Interviewer: What surface of the target does this nanobody cover?

Designer: The target is a Tat pathway signal sequence domain protein from Hyphomicrobiaceae. The binder lies across several strands and nearby loops, where charged and hydrophobic side chains mix with exposed backbone. Every structure and binding change we discuss is a computed prediction, not an observation.

Interviewer: The target sequence is: MLLLGLGTAVAEEGNIAIELNKLEAHDKDCRAYFVIDNKNDNSYETLKLDIVLFRPDGVIGQRFAVELAPLKAKKRTVKLFDVAGTACDEVGSFLINEVLECKADSGEVSDCLQDISVSSRTDNQLTK

The starting nanobody is: EVQLVESGGGLVQAGGSLRLSCVASGIKYPFVSAAWYRQPPGNERDWVATISLFETRYADSVKGRFTVSRDNAKNTLYLQMNSLEPEDTATYYCWDQATNIWGQGTLVTVSS

A model of the two together, with the target as the first chain:
Amino acid sequence: MLLLGLGTAVAEEGNIAIELNKLEAHDKDCRAYFVIDNKNDNSYETLKLDIVLFRPDGVIGQRFAVELAPLKAKKRTVKLFDVAGTACDEVGSFLINEVLECKADSGEVSDCLQDISVSSRTDNQLTK
Amino acid sequence: EVQLVESGGGLVQAGGSLRLSCVASGIKYPFVSAAWYRQPPGNERDWVATISLFETRYADSVKGRFTVSRDNAKNTLYLQMNSLEPEDTATYYCWDQATNIWGQGTLVTVSS
């Protein structure tokens, strides 16, 4: 019928694409590499996220804030983020739980979570 | 200017106590998630304690002796260190996880 994949394909492709690219042991911590592709014409002065870390068994382990800005308009940026006191095999997945602050060069932006899309190149999920 | 400045280090006898402070400036939401690390002389930097949105976590070597806390009104992170041992001798660093900014460190020397 007329609903061939369109009716449920309302995948709201975010213009801020956040990819969990790599997890790497760093001393006794786990270093996460995030690649952020800002496809918007806006630059961002602040993009602060509330992140929940799940252990491999799915239990909530930690919750912290991550600042991703500055993000230039139409540009990819790499952000390193160390999970303190946590080896990489203790990391299950990451959830972007909330956007704590989102400020573009034009002012505050209230719906940045909907503009974020997530992906992972690792065995560890990044979700929102 | 965005910076973290530690203070409160010094020389103390074994069994003593110190309170370290870390003052943030230029950060809108400092220490929502933050940590203390230490670097013993000639060794790598080790994690000590984390304060996050929902919990505090401690390295086994300091559990029960050290307490991390924060005062949002003063933009200050604290590390209360009790029952100090010579093995606690290190430069102590604060870290704001959200901005990935480190302090300059404060030296703690514990003599036997």

With residues numbered sequentially along each chain, not by an antibody scheme, how do they meet?

Designer: The binder's Ser33, Ser52 and Arg57 hydrogen-bond to the backbone of target Ala65, Arg63 and Ala84, respectively. Its Phe54 rests on target Arg63, and its CDR3 on target Phe81 and Asp82. Its framework reaches target Lys28, Asp29, Ala84 and Gly85.

Interviewer: Would Gln97→Thr/Ala98→Asp/Thr99→Trp, in CDR3, likely compromise the binder's hold?

Designer: Yes, the predicted hold weakens, so the starting design stays. Asp98 gains a salt bridge to target Lys79 and a hydrogen bond to the backbone of target Glu67, but Thr97 only grazes target Phe81, where glutamine packed, and Trp99 finds no lasting partner. The lost packing may outweigh the gains, though no edit is isolated.

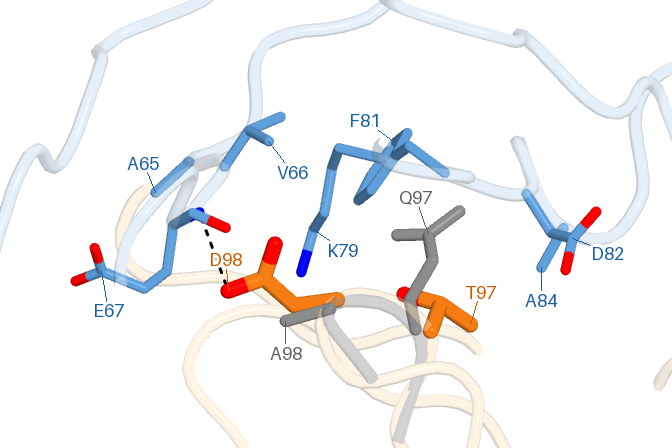
Ala98→Asp and Gln97→Thr near target Glu67, Lys79 and Phe81, with the old binder laid onto the new pose, old side chains gray, new ones orange and target residues blue. Throughout, dashed lines are the polar contacts of just the one model drawn; the discussion ignores those that don't recur across predictions.

Interviewer: Does Ser33→Ile, in CDR1, leave binding increased, decreased or unchanged?

Designer: Greatly decreased, in the prediction. Serine hydrogen-bonds to the backbone of target Ala65, whereas the mutant cannot be placed reliably. Isoleucine lacks the hydroxyl and probably crowds that strand.

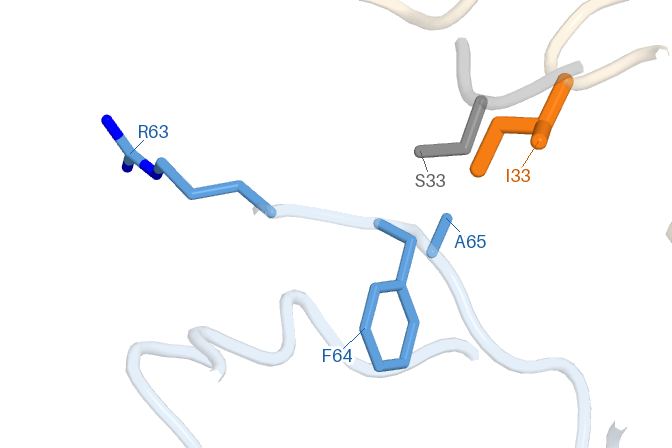
Ser33→Ile beside target Arg63, Phe64 and Ala65.

Interviewer: Does the binder with Lys28→His/Glu55→Arg retain, exceed or fall short of the running best's binding?

Designer: It is predicted to fall far short, with no dependable pose. Beforehand, the binder's Lys28 in CDR1 has no stable contact, and its Glu55 in CDR2 only brushes target Gln62, so the contacts don't explain the loss.

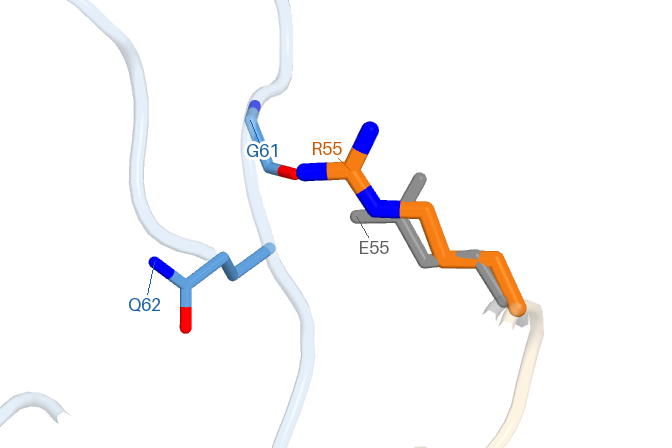
Glu55→Arg near target Gly61 and Gln62, with the mutant laid onto the earlier design's pose.

Interviewer: Does Phe54→Trp/Ala98→Asn/Thr99→Ile gain or lose affinity?

Designer: It gains predicted affinity and becomes the running best. In CDR2, Phe54 packs against target Arg63, while the larger Trp54 also covers Asp50, Phe64, Ala65 and Leu100. In CDR3, Ala98 hardly reaches target Glu67, whereas Asn98 lies against target Val66 and Glu67 and hydrogen-bonds to the backbone of Ala65 and Glu67. Its own backbone bonds to target Lys79.

Position 99 stays unengaged, and binder Val32 loses its packing against target Ala65. The broader ring and the amide plausibly both help, but I can't divide the credit.

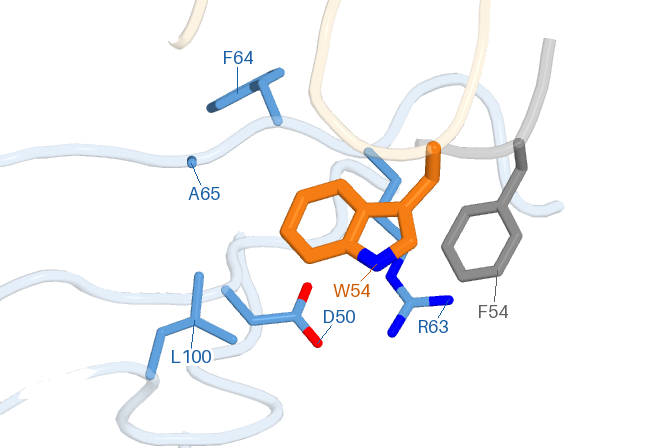
Phe54→Trp among target Asp50, Arg63, Phe64, Ala65 and Leu100.

Interviewer: Is the Ser33→Arg mutant worse at binding than this running best?

Designer: Yes, it is modelled as far worse, and no convincing pose emerges. Like isoleucine, arginine replaces the small hydroxyl that bonds to target Ala65's backbone. Similar results from greasy and charged replacements suggest limited room here.

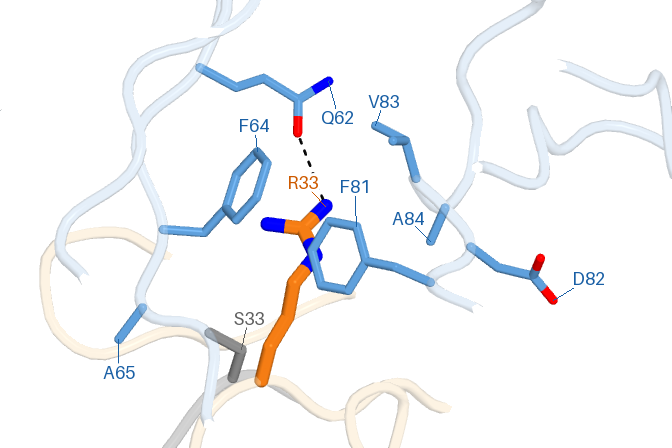
Ser33→Arg with target Phe64, Ala65, Phe81 and Val83.

Interviewer: Would Glu55→Gln/Arg57→Leu/Asn98→Lys likely loosen the hold?

Designer: Yes, the expected loss is large, and the pose is unresolved. In the running best, CDR2's Glu55 and Arg57 lean on target Gln62, Glu55 bonds to target Arg63's backbone, and Asn98 bonds further along that strand. Lysine might be repelled by target Lys79, but any of the edits could be responsible.

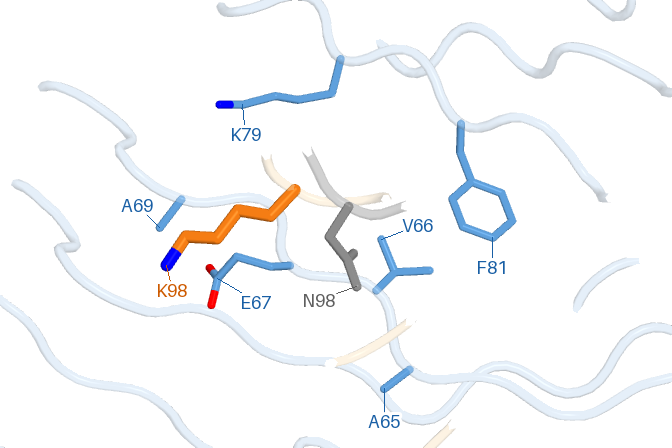
Asn98→Lys near target Ala65, Val66, Glu67 and Lys79.

Interviewer: How would you classify binding after Ala35→Gly/Arg57→Phe: increased, decreased or unchanged?

Designer: Decreased, by the computation. At the end of CDR1, Gly35 gives up alanine's light touch on target Ala84, while Phe57 still rests on target Gln62. Binder Trp95 gains packing against target Ala84, and binder Ser52 loses it against target Phe64. Glycine's flexibility or the lost charge might matter, but the contacts don't settle it.

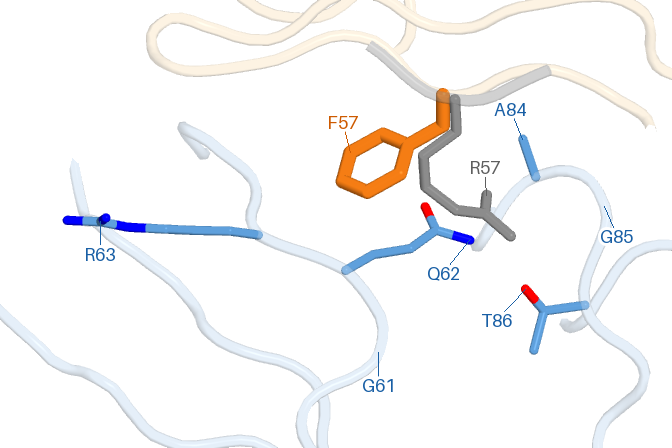
Arg57→Phe near target Gln62, Arg63 and Ala84.

Interviewer: Does Ala35→Asp/Arg57→Tyr match, exceed or fall short of the running best?

Designer: Its predicted binding falls far short. Without a trustworthy pose, I can't say what becomes of the contacts with target Ala84 and Gln62. Burying aspartate's charge in alanine's space could be costly, although tyrosine may contribute too.

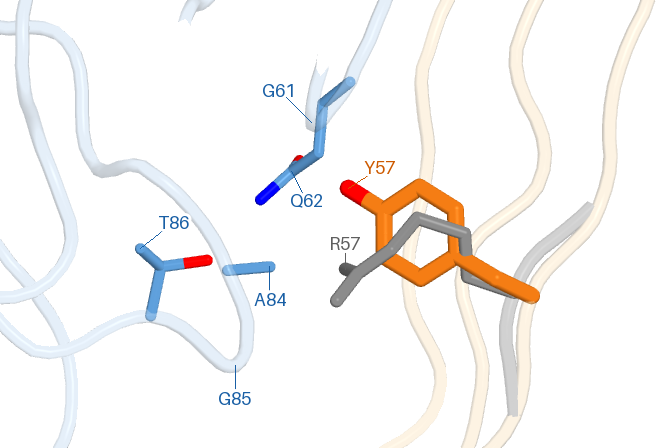
Arg57→Tyr near target Gln62, Ala84 and Thr86, with the mutant laid onto the earlier design's pose.

Interviewer: Explain whether Arg57→Val alone gains or loses affinity.

Designer: It loses a great deal of computed affinity and has no settled pose. Arginine lies along target Gln62, and valine, which branches close to the backbone, may fit this part of CDR2 poorly. That doesn't establish that arginine itself is required.

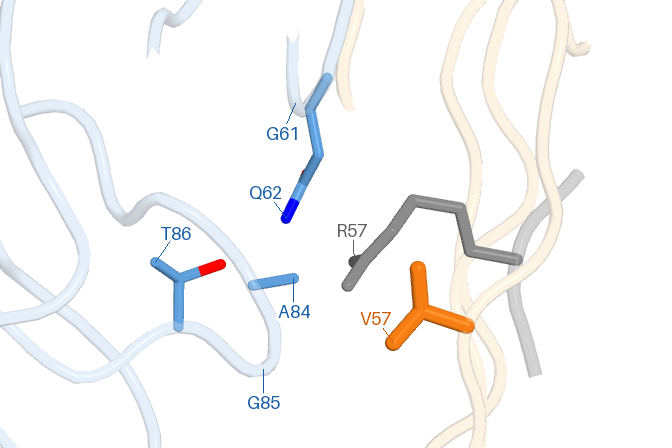
Arg57→Val beside target Gln62, Ala84 and Gly85.

Interviewer: Is Ser52→Pro, also in CDR2, worse at binding than the running best?

Designer: Yes, much worse in the prediction, with no reliable placement. Serine bonds to target Arg63's backbone and sits against target Phe64. Proline cannot donate a hydrogen bond and may also distort the loop.

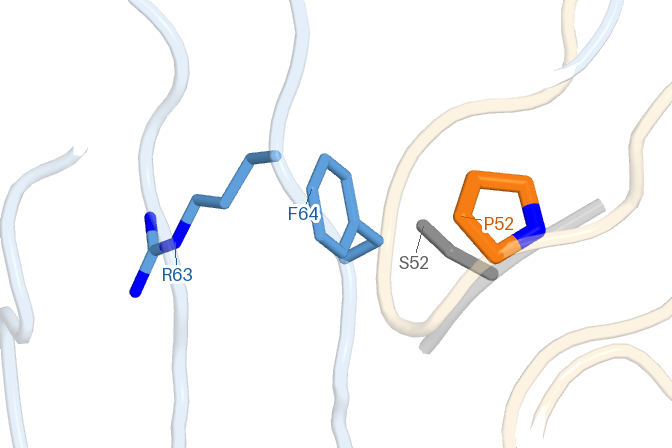
Ser52→Pro beside target Arg63 and Phe64.

Interviewer: Would Trp54→Phe/Glu55→Gly/Arg57→Asn likely compromise the hold?

Designer: Yes, the modelled hold weakens. Phe54 reaches the same target residues as tryptophan, but Gly55 loses glutamate's contacts with target Gln62 and Arg63, and Asn57 only skims Gln62. Binder Asn98 also loses its bond to target Ala65 and its packing against Val66. I infer a looser fit along the strand, without blaming one edit.

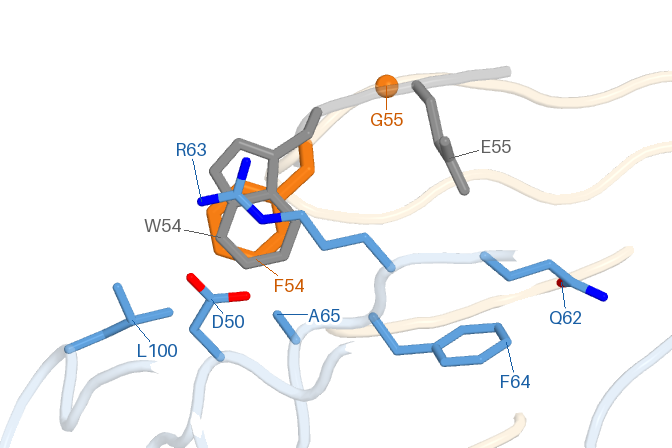
Trp54→Phe and Glu55→Gly with target Asp50, Gln62, Arg63 and Leu100.

Interviewer: Classify the effect of Val32→Glu, in CDR1: is binding increased, decreased or unchanged?

Designer: Predicted binding is greatly increased, making this the running best. Valine only grazes target Lys48 and Ala65. Glutamate packs against Lys48 and forms a salt bridge with it. The edit stands alone, so it earns the credit, probably because it brings both reach and a complementary charge.

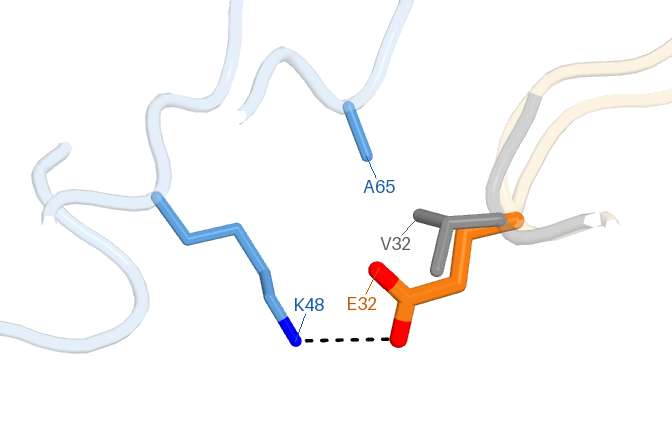
Val32→Glu beside target Lys48 and Ala65.

Interviewer: Does Trp54→Pro/Asn98→Ile retain, exceed or fall short of that binding?

Designer: It is expected to fall far short. The pose shifts, and Pro54 meets target Gly61 instead of tryptophan's broad patch. Ile98 rests on target Ala65 and bonds backbone to backbone with Glu67, but lacks asparagine's side-chain bonds. Binder Glu32 and Leu53 lose their packing against target Lys48 and Ala65, and binder Ser52 its bond to target Arg63. Proline may reshape CDR2, though isoleucine could share the blame.

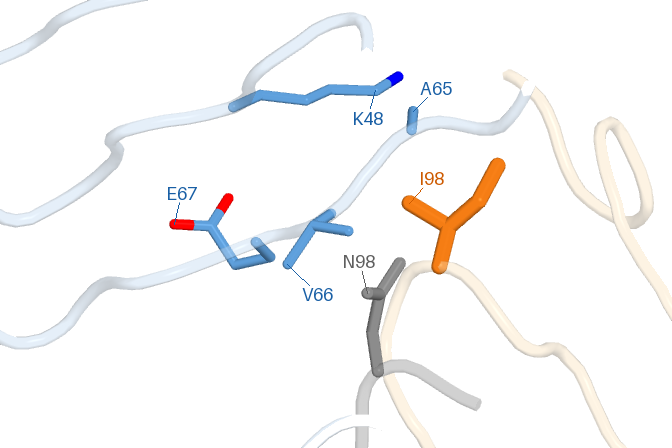
Asn98→Ile with target Lys48, Ala65, Val66 and Glu67.

Interviewer: Does Ser52→Thr/Asn98→Thr gain or lose affinity against the running best?

Designer: It gains modelled affinity, and both edits carry forward. Thr52 keeps serine's bond to target Arg63 and its packing against Phe64. Thr98 fits against target Lys48 and Ala65 as well as Val66 and Glu67, keeps a bond to Ala65's backbone, and pairs its own backbone with Glu67's.

Binder Ser33 and Ile99 now meet target Phe64 and Glu67, respectively, while binder Leu53 leaves target Ala65. Threonine seems to improve the fit while preserving hydrogen bonding, though either edit could dominate.

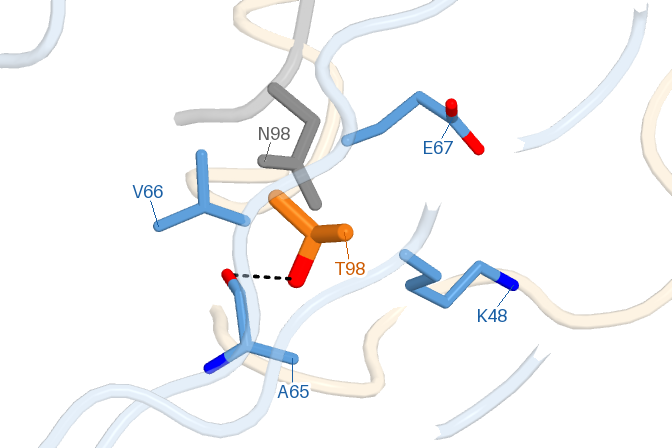
Asn98→Thr beside target Lys48, Ala65, Val66 and Glu67.

Interviewer: Is Arg57→Ser/Thr98→Val worse at binding than the running best?

Designer: No, it is predicted to be about equivalent, and the running best stays. Ser57 gives up arginine's contacts with target Gln62 and Ala84. Val98 keeps threonine's packing and backbone pairing but loses the bond to target Ala65. Binder Glu55 gains packing against target Arg63, and binder Gln97 moves from target Phe81 to Phe64. These shifts may compensate, and Arg57 appears dispensable in this setting.

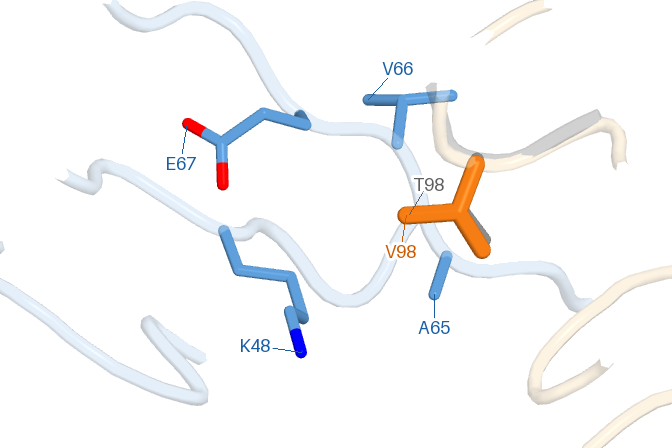
Thr98→Val with target Lys48, Ala65, Val66 and Glu67.

Interviewer: Would Ile99→Thr, in CDR3, likely weaken the hold?

Designer: That's unlikely, as the computed hold stays about the same, and Ile99 is kept. Threonine loses isoleucine's contact with target Glu67, which suggests that contact contributes little.

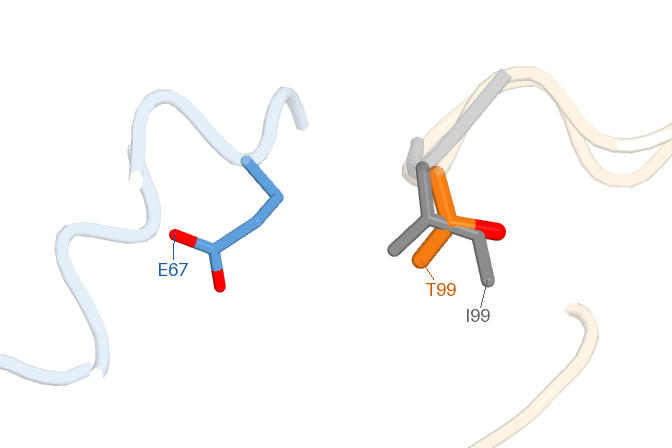
Ile99→Thr near target Glu67.

Interviewer: With Thr98→Val alone, is binding increased, decreased or unchanged?

Designer: Essentially unchanged in the prediction, so Thr98 stays. Valine has nearly threonine's shape and keeps its packing against target Lys48 and Ala65 through Glu67, along with the backbone pairing. Binder Gln97 again trades target Phe81 for Phe64. The hydrogen bond to target Ala65 goes without evident cost, so shape probably matters more than the hydroxyl.

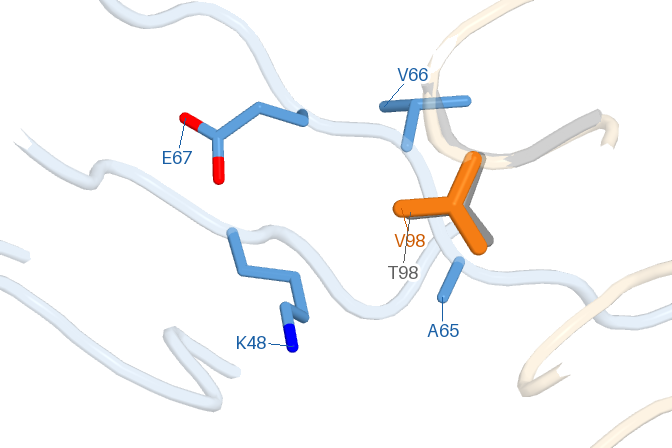
Thr98→Val beside target Lys48 and Ala65 through Glu67.

Interviewer: Which design is best overall?

Designer: The one carrying Val32→Glu/Ser52→Thr/Phe54→Trp/Ala98→Thr/Thr99→Ile. It is predicted to bind far better than the start, with a confidently modelled interface. Its sequence is: EVQLVESGGGLVQAGGSLRLSCVASGIKYPFESAAWYRQPPGNERDWVATITLWETRYADSVKGRFTVSRDNAKNTLYLQMNSLEPEDTATYYCWDQTINIWGQGTLVTVSS

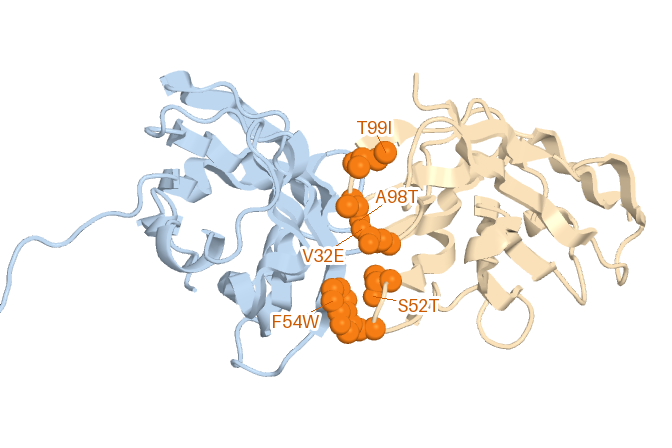
The whole final complex, with the target pale blue, the binder pale orange and side chains that differ from the start as orange spheres.

Interviewer: What does this target want from a binder?

Designer: The predictions favor a close fit along the target strand from Gln62 to Glu67, with hydrogen bonds to its backbone. On the binder, that means serine at 33, serine or threonine at 52, and compact threonine or valine at 98. They also favor an aromatic ring at 54, tryptophan in the best design, over the patch around target Phe64 and Leu100. The clearest single gain is glutamate at 32, facing target Lys48.

Binder Glu55, Trp95 and Gln97 support this core, as do framework Tyr37, Asp46 and Trp47, though none is tested alone. Position 99 accepts isoleucine or threonine. Position 57 needs care, since valine alone is predicted to be very costly, yet serine is tolerated in a later design.

The predictions argue against bulk at binder position 33 and proline at 52. Less certainly, because those edits come in combinations, they also disfavor proline at 54, aspartate, lysine or isoleucine at 98, and replacing the binder's Ala35 or Glu55.